# Reviewing nanobody designs against a Mesorhizobium helix-turn-helix protein

The target was a helix-turn-helix domain-containing protein from an unclassified Mesorhizobium, and the sequence used may be just one domain of it. The site spanned several helices and neighbouring loops, mixing charged and hydrophobic side chains.

Target sequence: MEKAFGRFVRERREARRLNRAQMGTMVGLHETIFARYERAFSKLHATRLVHVCEILDCSPIEMIHFAAPHFFGQNRQEADDKLKLILRVLDMPASSASGLLNLVEGLAGANAGDDPGDR

Starting binder, a 124-residue nanobody: EVQLVESGGGLVQPGGSLRLSCAASGRTFGTTIMGWYRQAPGKGRELVAGILVRSNVTGYADSVKGRFTISRDNAKNTLYLQMNSLRPEDTAVYYCAFRIREGYYGYEGSYEYWGQGTLVTVSS

Predicted starting complex, target first:
């Protein structure tokens, strides 16, 4: 898992055209210390993982999907589709997210009559 | 398509202060990091301060921590750098840069857009 996290960080950093010195400036580490995370010589603690994801403008759930796609589905297509859906929900305006939630909960309760859940 | 124009540079004595401004125009949607870089004569360009657009979290190079403050005004689409306690080694051309994501979901690339720079000279 640390190797997968290191690859994710490197790939997203390169896709954003950030060098390791820039990452170090934003994280508060020397660039050589930052490079150890990408090569899995140092473990990412949870708060640093979140901070790195903020700098890379990505969700920590993307990193978990990259490293452990089996949490997202039984095959690659399902895991990718579910990640894509999650990311779109995270980007929705609050009113759109509430509308979608109501629709989804209405479908789940279709046989329960008109009584909205007291959840 | 994005244009950045810096202002506020000039000559200042050691210990003095300057405030740099960077006005952005054009398509700034998708900006992930706004930053100030500097390039001293004969040296490479270094990031001195950055701000994450999504979280508003700031980062600083060790050489400027406690002396420089990055901030922004989203309504005016303007980035600022307040530089206090200036030293001769702060002498450089200062550039603002916006990193803009090129695509969907963040596994795409990004581009940096740069201003033309503003000269800061710290000298007695």
């Amino acid at each position: 898992m640390e190797k997968a996290f290191g690859r994710f960080v490197r790939e997203r950093r390169e896709a954003r055209r950030l060098n390791r010195a820039q990452m170090g400036t934003m994280v508060g580490l020397h660039e050589t210390i930052f490079a150890r995370y990408e090569r899995a010589f140092s473990k990412l603690h949870a708060t640093r993982l979140v901070h790195v994801c903020e700098i890379l403008d990505c969700s920590p759930i993307e990193m978990i999907h990259f490293a452990a796609p089996h949490f997202f589905g039984q095959n690659r297509q399902e895991a990718d589709d579910k990640l894509k859906l999650i990311l779109r929900v995270l980007d929705m305006p609050a009113s759109s997210a509430s509308g979608l939630l109501n629709l989804v909960e209405g479908l789940a309760g279709a046989n329960a009559g008109d009584d909205p859940g007291d959840r | 398509e994005v244009q950045l124009v810096e202002s506020g540079g000039g000559l200042v004595q050691p210990g003095g202060s300057l405030r740099l401004s960077c006005a952005a125009s054009g398509r700034t949607f998708g900006t992930t990091i706004m930053g100030w870089y500097r390039q001293a004569p004969g040296k490479g360009r270094e990031l001195v301060a950055g701000i994450l657009v999504r979280s508003n979290v700031t980062g600083y190079a060790d050489s400027v921590k406690g002396r420089f403050t990055i901030s922004r005004d989203n309504a005016k689409n303007t980035l600022y750098l307040q530089m206090n306690s200036l030293r001769p080694e702060d002498t450089a051309v200062y550039y603002c840069a916006f990193r803009i994501r090129e695509g969907y979901y963040g596994y795409e690339g990004s581009y940096e857009y740069w201003g033309q720079g503003t000269l800061v000279t710290v000298s007695s």

Numbering runs sequentially along each chain rather than by an antibody scheme. The structures and binding effects described here may be plausible, but all were computed and none measured.

At the start, the binder's framework L47 lay against target Q22, T25 and M26, and its CDR2 residue L52 against M26, E54 and I55. In CDR3, R99 hydrogen-bonded to the backbone of target R16, R101 formed a salt bridge with target D57, and Y104 and Y105 rested on target R88. Every swap below is in the binder and was made on the best design so far.

## 1. G50S and G59K

G50S with G59K weakened predicted binding. Both CDR2 glycines had grazed target M26, with G59 also near T25, and the variant could not be placed reliably. Added side chains may have crowded this close approach, though either swap could be responsible.

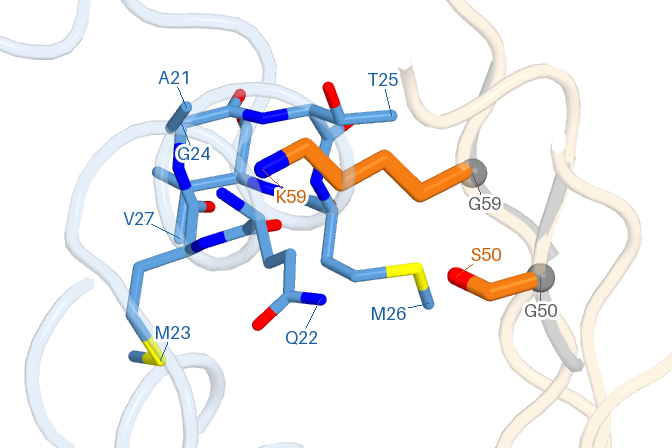
G50S and G59K overlaid on the earlier pose near target T25 and M26, with old side chains gray, new ones orange and target residues blue. Each close-up shows one of several predicted models, with close polar atoms joined by dashes; some don't hold up in repeat predictions, and the text doesn't count them.

## 2. L52P and E108D

All told, the L52P/E108D variant was predicted to bind more weakly. Binder L52 had nestled against target M26, E54 and I55, while E108 only skimmed target A15 and R16. No dependable pose emerged. Proline restricts the backbone and may have distorted CDR2.

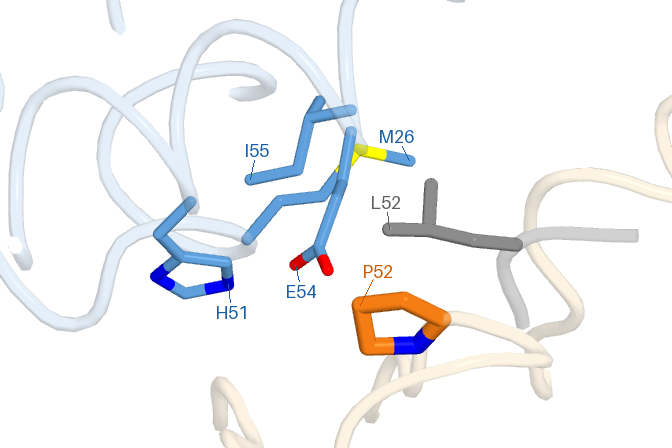
L52P beside target M26, H51, E54 and I55.

## 3. I33R, L52Y and Y111T

For I33R, L52Y and Y111T together, we'd expect weaker binding than the best design so far. Binder I33 had brushed target I55, Y111 had no lasting contact, and the new arrangement was uncertain. A charged arginine and a bulky tyrosine probably suited the hydrophobic M26/I55 patch of the target poorly.

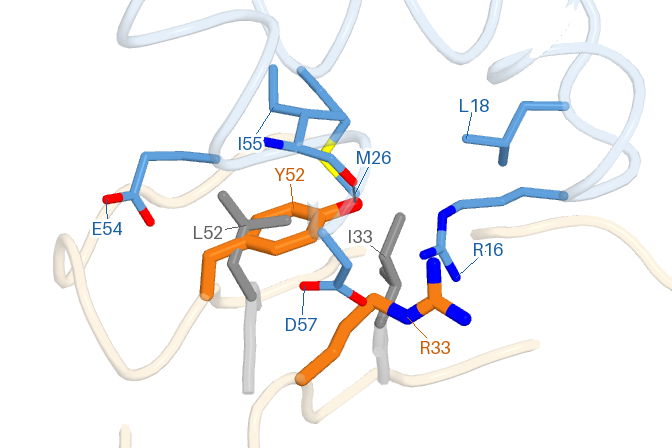
L52Y and I33R near target M26, E54 and I55.

## 4. G50F, R54T and E108G

G50F, R54T and E108G lowered predicted affinity, leaving no convincing pose. All three original residues had been marginal contacts, with binder R54 near target D57. Phenylalanine may have been too large beside target M26, or losing a positive charge near D57 may have mattered.

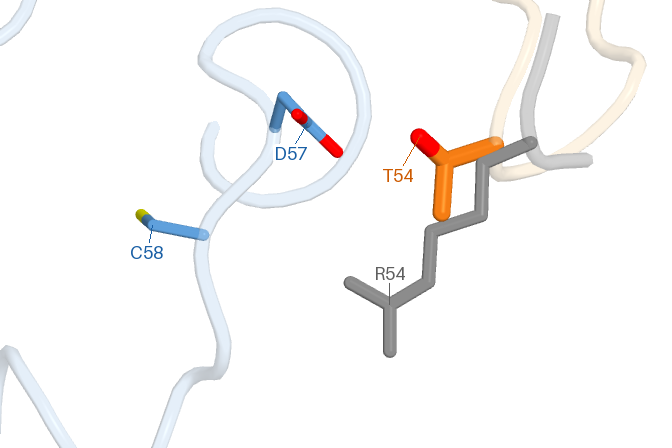
R54T overlaid on the earlier pose beside target D57 and C58.

## 5. S55G, R101N and Y107F

Overall, the S55G/R101N/Y107F variant was modelled to bind about as well as the starting design, which was retained. The pose shifted. Binder N101 hydrogen-bonded to target D57 in place of the salt bridge, G55 made a backbone hydrogen bond to target E54, and F107 left the vicinity of target R16 to meet D91.

Binder R99 took up a salt bridge with target D57, but lost its bond to the backbone of target R16 and sat near that residue's like charge. Gains and losses apparently cancelled.

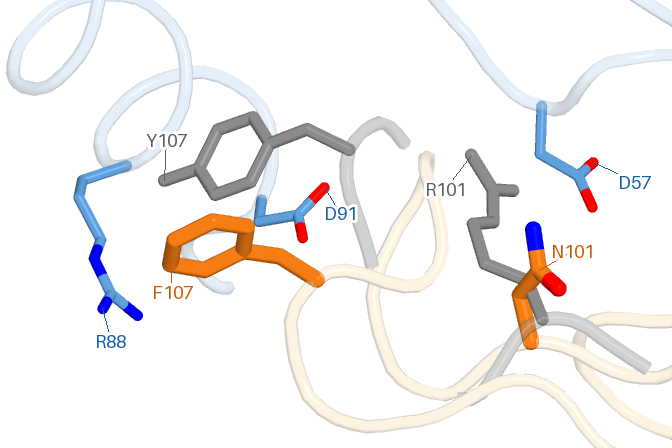
Y107F and R101N near target D57, R88 and D91, with the old binder overlaid on the new pose.

## 6. I51V, R54V and G109M

With I51V, R54V and G109M, expected binding fell below that of the best design so far. Binder I51 and R54 had only brushed target M26 and D57 respectively, and G109 had no regular partner. These faint contacts did not explain why the variant lacked a clear pose.

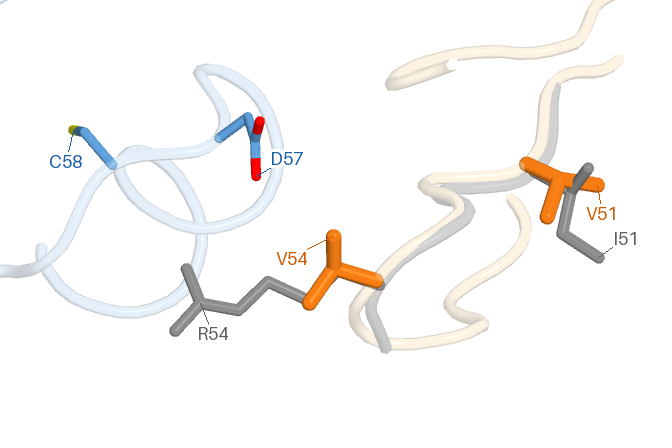
R54V and I51V overlaid on the earlier pose, with target D57 and C58.

## 7. R99F, Y104I and G109A

R99F, Y104I and G109A weakened computed binding. Binder R99 had bonded to the backbone of target R16 and leaned on L18, while Y104 lay against target R88. The variant's placement was unresolved, possibly because phenylalanine cannot donate that hydrogen bond and isoleucine offers arginine no flat ring.

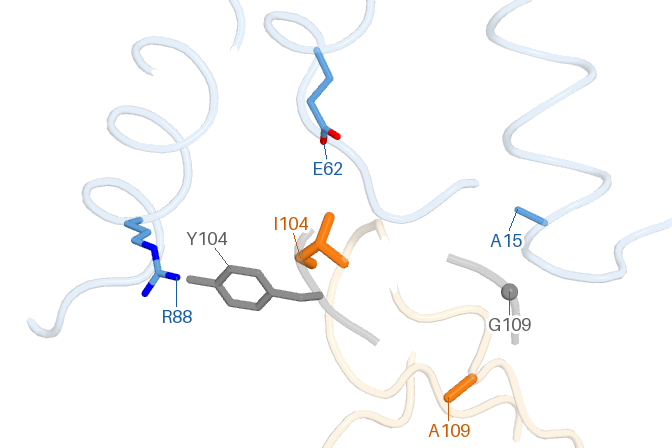
Y104I and G109A overlaid on the earlier pose, with target A15, E62 and R88.

## 8. L52W and G106D

On balance, the L52W/G106D variant was predicted to bind less tightly, and it found no reliable position. Tryptophan may have overfilled the leucine's place against target M26, E54 and I55. Alternatively, CDR3 may have needed the flexibility of G106, which had grazed target R16.

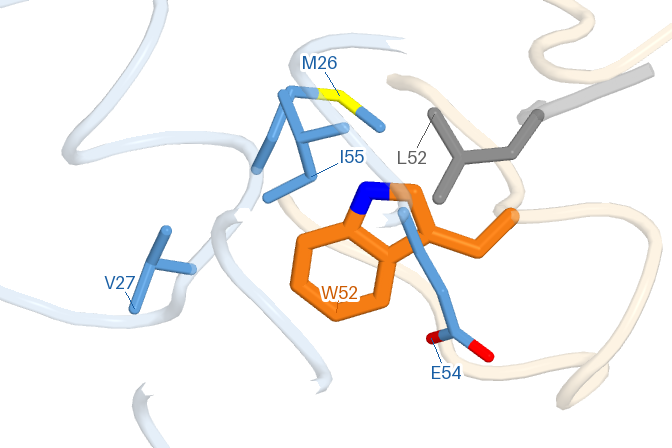
L52W beside target M26, V27, E54 and I55.

## 9. S55T, R99I and Y104F

For S55T, R99I and Y104F, we'd expect binding to trail the best design so far. No trustworthy pose remained. The swaps at binder 55, near target E54, and 104, against target R88, were conservative, so losing the charge and hydrogen bond of R99 seemed the likelier cause.

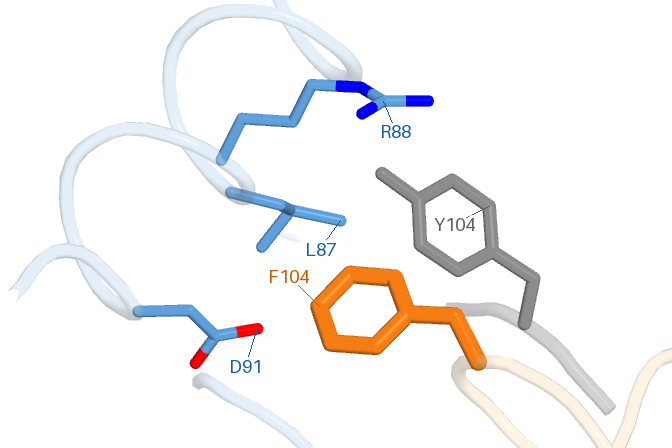
Y104F overlaid on the earlier pose near target L87, R88 and D91.

## 10. V57H and E108Y

V57H with E108Y improved predicted binding, and both were carried forward. Binder V57 had hardly reached target H51. In a shifted pose, the histidine rested against it and hydrogen-bonded to the backbone of target M26, which a valine side chain cannot do. Binder Y108 lay against target D91, where the original glutamate would presumably have been repelled.

Binder L52 also reached target H51, and S55 bonded to target E54. The design came out ahead even though binder T32 left target D57 and R99 lost its bond to target R16.

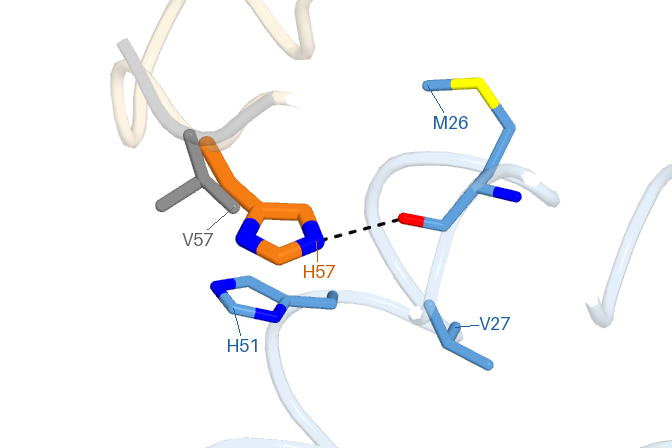
V57H near target M26, V27 and H51, with the old binder overlaid on the new pose.

## 11. S55D, H57V and Y108L

All told, the S55D/H57V/Y108L variant was predicted to bind far more weakly, with no credible pose. It removed the histidine that bonded to target M26 and the ring that met target D91. It also replaced a serine hydrogen-bonded to target E54 with an aspartate, which probably repelled that acid.

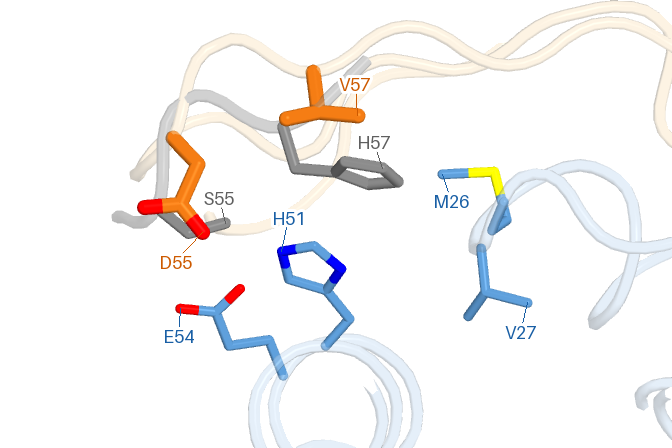
S55D and H57V near target M26, H51 and E54.

## 12. G30S, Y107A and S110T

For G30S, Y107A and S110T, we'd expect stronger binding than the previous best, and this became the best design so far. Binder position 30 stayed out of contact, A107 gave up the tyrosine's contact with target L87, and T110 kept the serine's hydrogen bond to target D57.

The edited positions' contacts therefore did not explain the gain. It may have been indirect, since binder V53 and R54 formed backbone hydrogen bonds to target E54, although R99 lost a salt bridge with target D57.

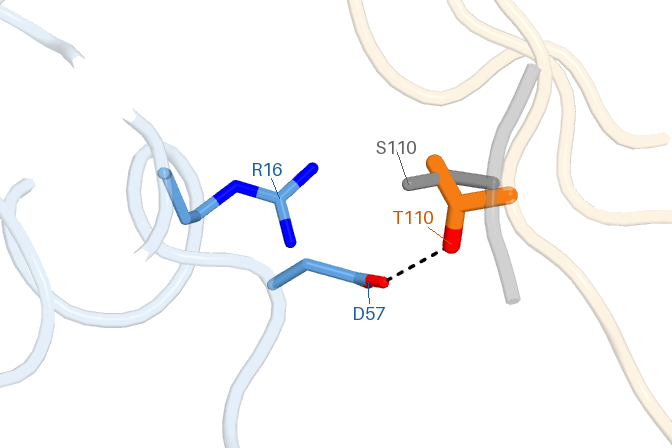
S110T beside target R16 and D57.

## 13. I33L, L52V and E112Y

I33L, L52V and E112Y greatly improved predicted binding, and all three were kept. Binder L33 settled against target M26, which isoleucine had only brushed. The smaller V52 released target M26 and H51 but stayed against E54 and I55, so the two aliphatic residues seemed to share the patch between them.

Binder E112 had made no persistent contact, whereas Y112 hydrogen-bonded to the backbone of target R16 and lay along R17. Binder Y108 also engaged target R16, and T32 returned to target D57, while V53 and R54 lost their bonds to target E54. Tyrosines plausibly suited these arginines by offering both a broad face and a hydroxyl, but no swap was tested alone.

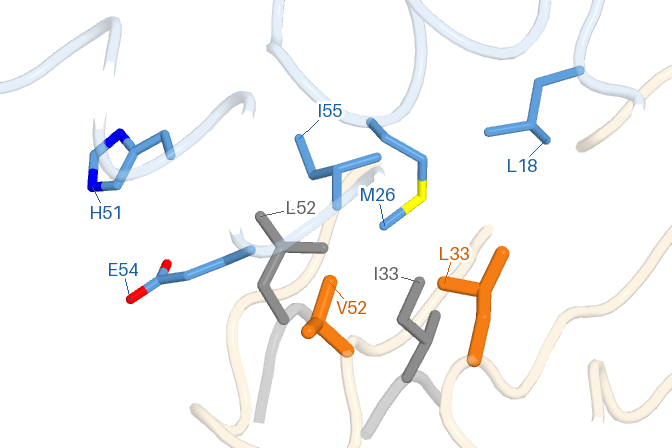
L52V and I33L near target M26, H51, E54 and I55.

## 14. G50P, R54Y and Y108Q

Taken together, G50P, R54Y and Y108Q gave a variant modelled to bind much more weakly. Binder Y108 had lain against target R16 and hydrogen-bonded to both R16 and D57, and glutamine kept none of this. Binder Y54 only grazed target E54.

Binder P50 gained contact with target T25 and M26, yet the bonds from binder H57 and Y60 to that stretch of backbone disappeared. Proline may have wedged the surfaces apart.

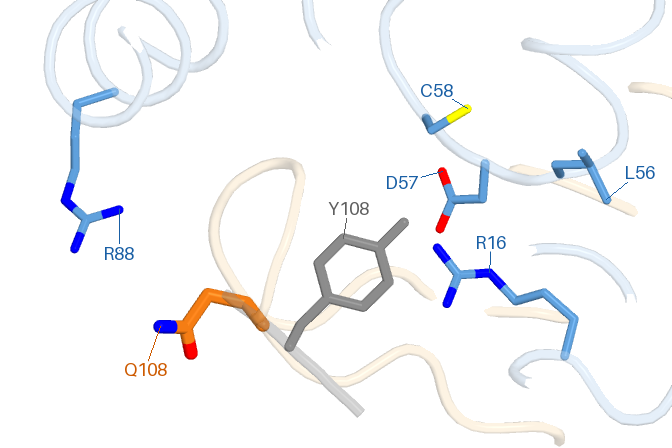
Y108Q near target R16, D57 and C58.

## 15. R99V, Y105S and Y112Q

With R99V, Y105S and Y112Q, expected binding was far below that of the best design so far. Binder Y105 had lain among target C58, S59, L87, L90 and D91, hydrogen-bonding to the backbone of C58 and S59. Serine, probably too short, made no lasting contact.

Binder V99 lost the arginine's bond to the backbone of target I55, and Q112 merely skimmed target R17. Binder Y108 also let go of target R16, and Y60 of T25, so the loss spread across the interface.

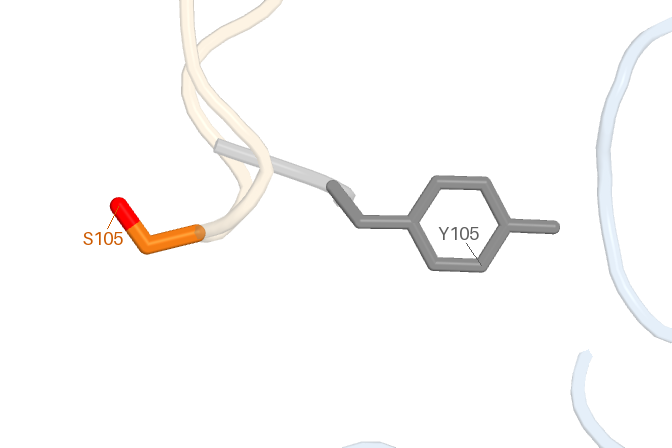
Y105S with the old binder overlaid on the new pose and no target residue close enough to draw.

## 16. L33N, V52A and R99N

L33N, V52A and R99N sharply weakened predicted binding, and the variant could not be positioned with any certainty. Polar N33 and small A52 presumably covered target M26 and I55 poorly, while N99 may have been too short to reach the I55 backbone as arginine had.

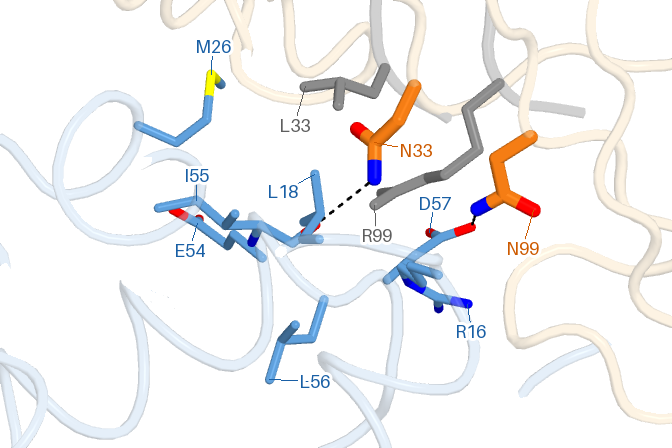
R99N and L33N near target M26, I55 and D57.

## The resulting design

Design 13 was the best overall, carrying G30S, I33L, L52V, V57H, Y107A, E108Y, S110T and E112Y. It was predicted to bind far better than the start, with moderate confidence in the modelled interface.

Final sequence: EVQLVESGGGLVQPGGSLRLSCAASGRTFSTTLMGWYRQAPGKGRELVAGIVVRSNHTGYADSVKGRFTISRDNAKNTLYLQMNSLRPEDTAVYYCAFRIREGYYGAYGTYYYWGQGTLVTVSS

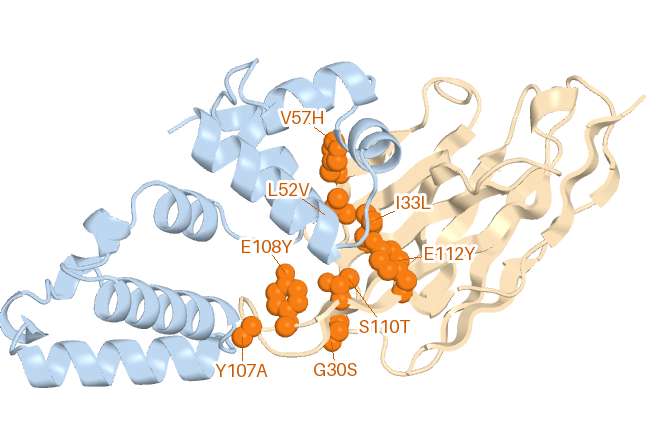
The final complex, with the target pale blue, the binder pale orange and side chains that differ from the start as orange spheres.

## What this target wants from a binder

Around target T25, M26 and I55, the predictions favored modest aliphatic side chains: binder L33, L47 and V52. Binder H57 and Y60 added hydrogen bonds to the target backbone there.

In CDR3, they favored tyrosines combining surface contact with hydrogen bonding: Y105 between the target's C58/S59 loop and its L87–D91 stretch, Y108 across R16 and D57, and Y112 at R16 and R17. Binder Y104 covered target R88. Binder R101 paired with target D57 and D91, although asparagine was tolerated in an earlier pose. Every design that replaced binder R99 fared worse.

The predictions argued against rings or alanine at binder 52, polar residues at 33, replacing G50, an acid facing target E54, and shrinking the tyrosines at 105, 108 and 112. Because swaps always came in groups, these preferences remain inferences about individual positions.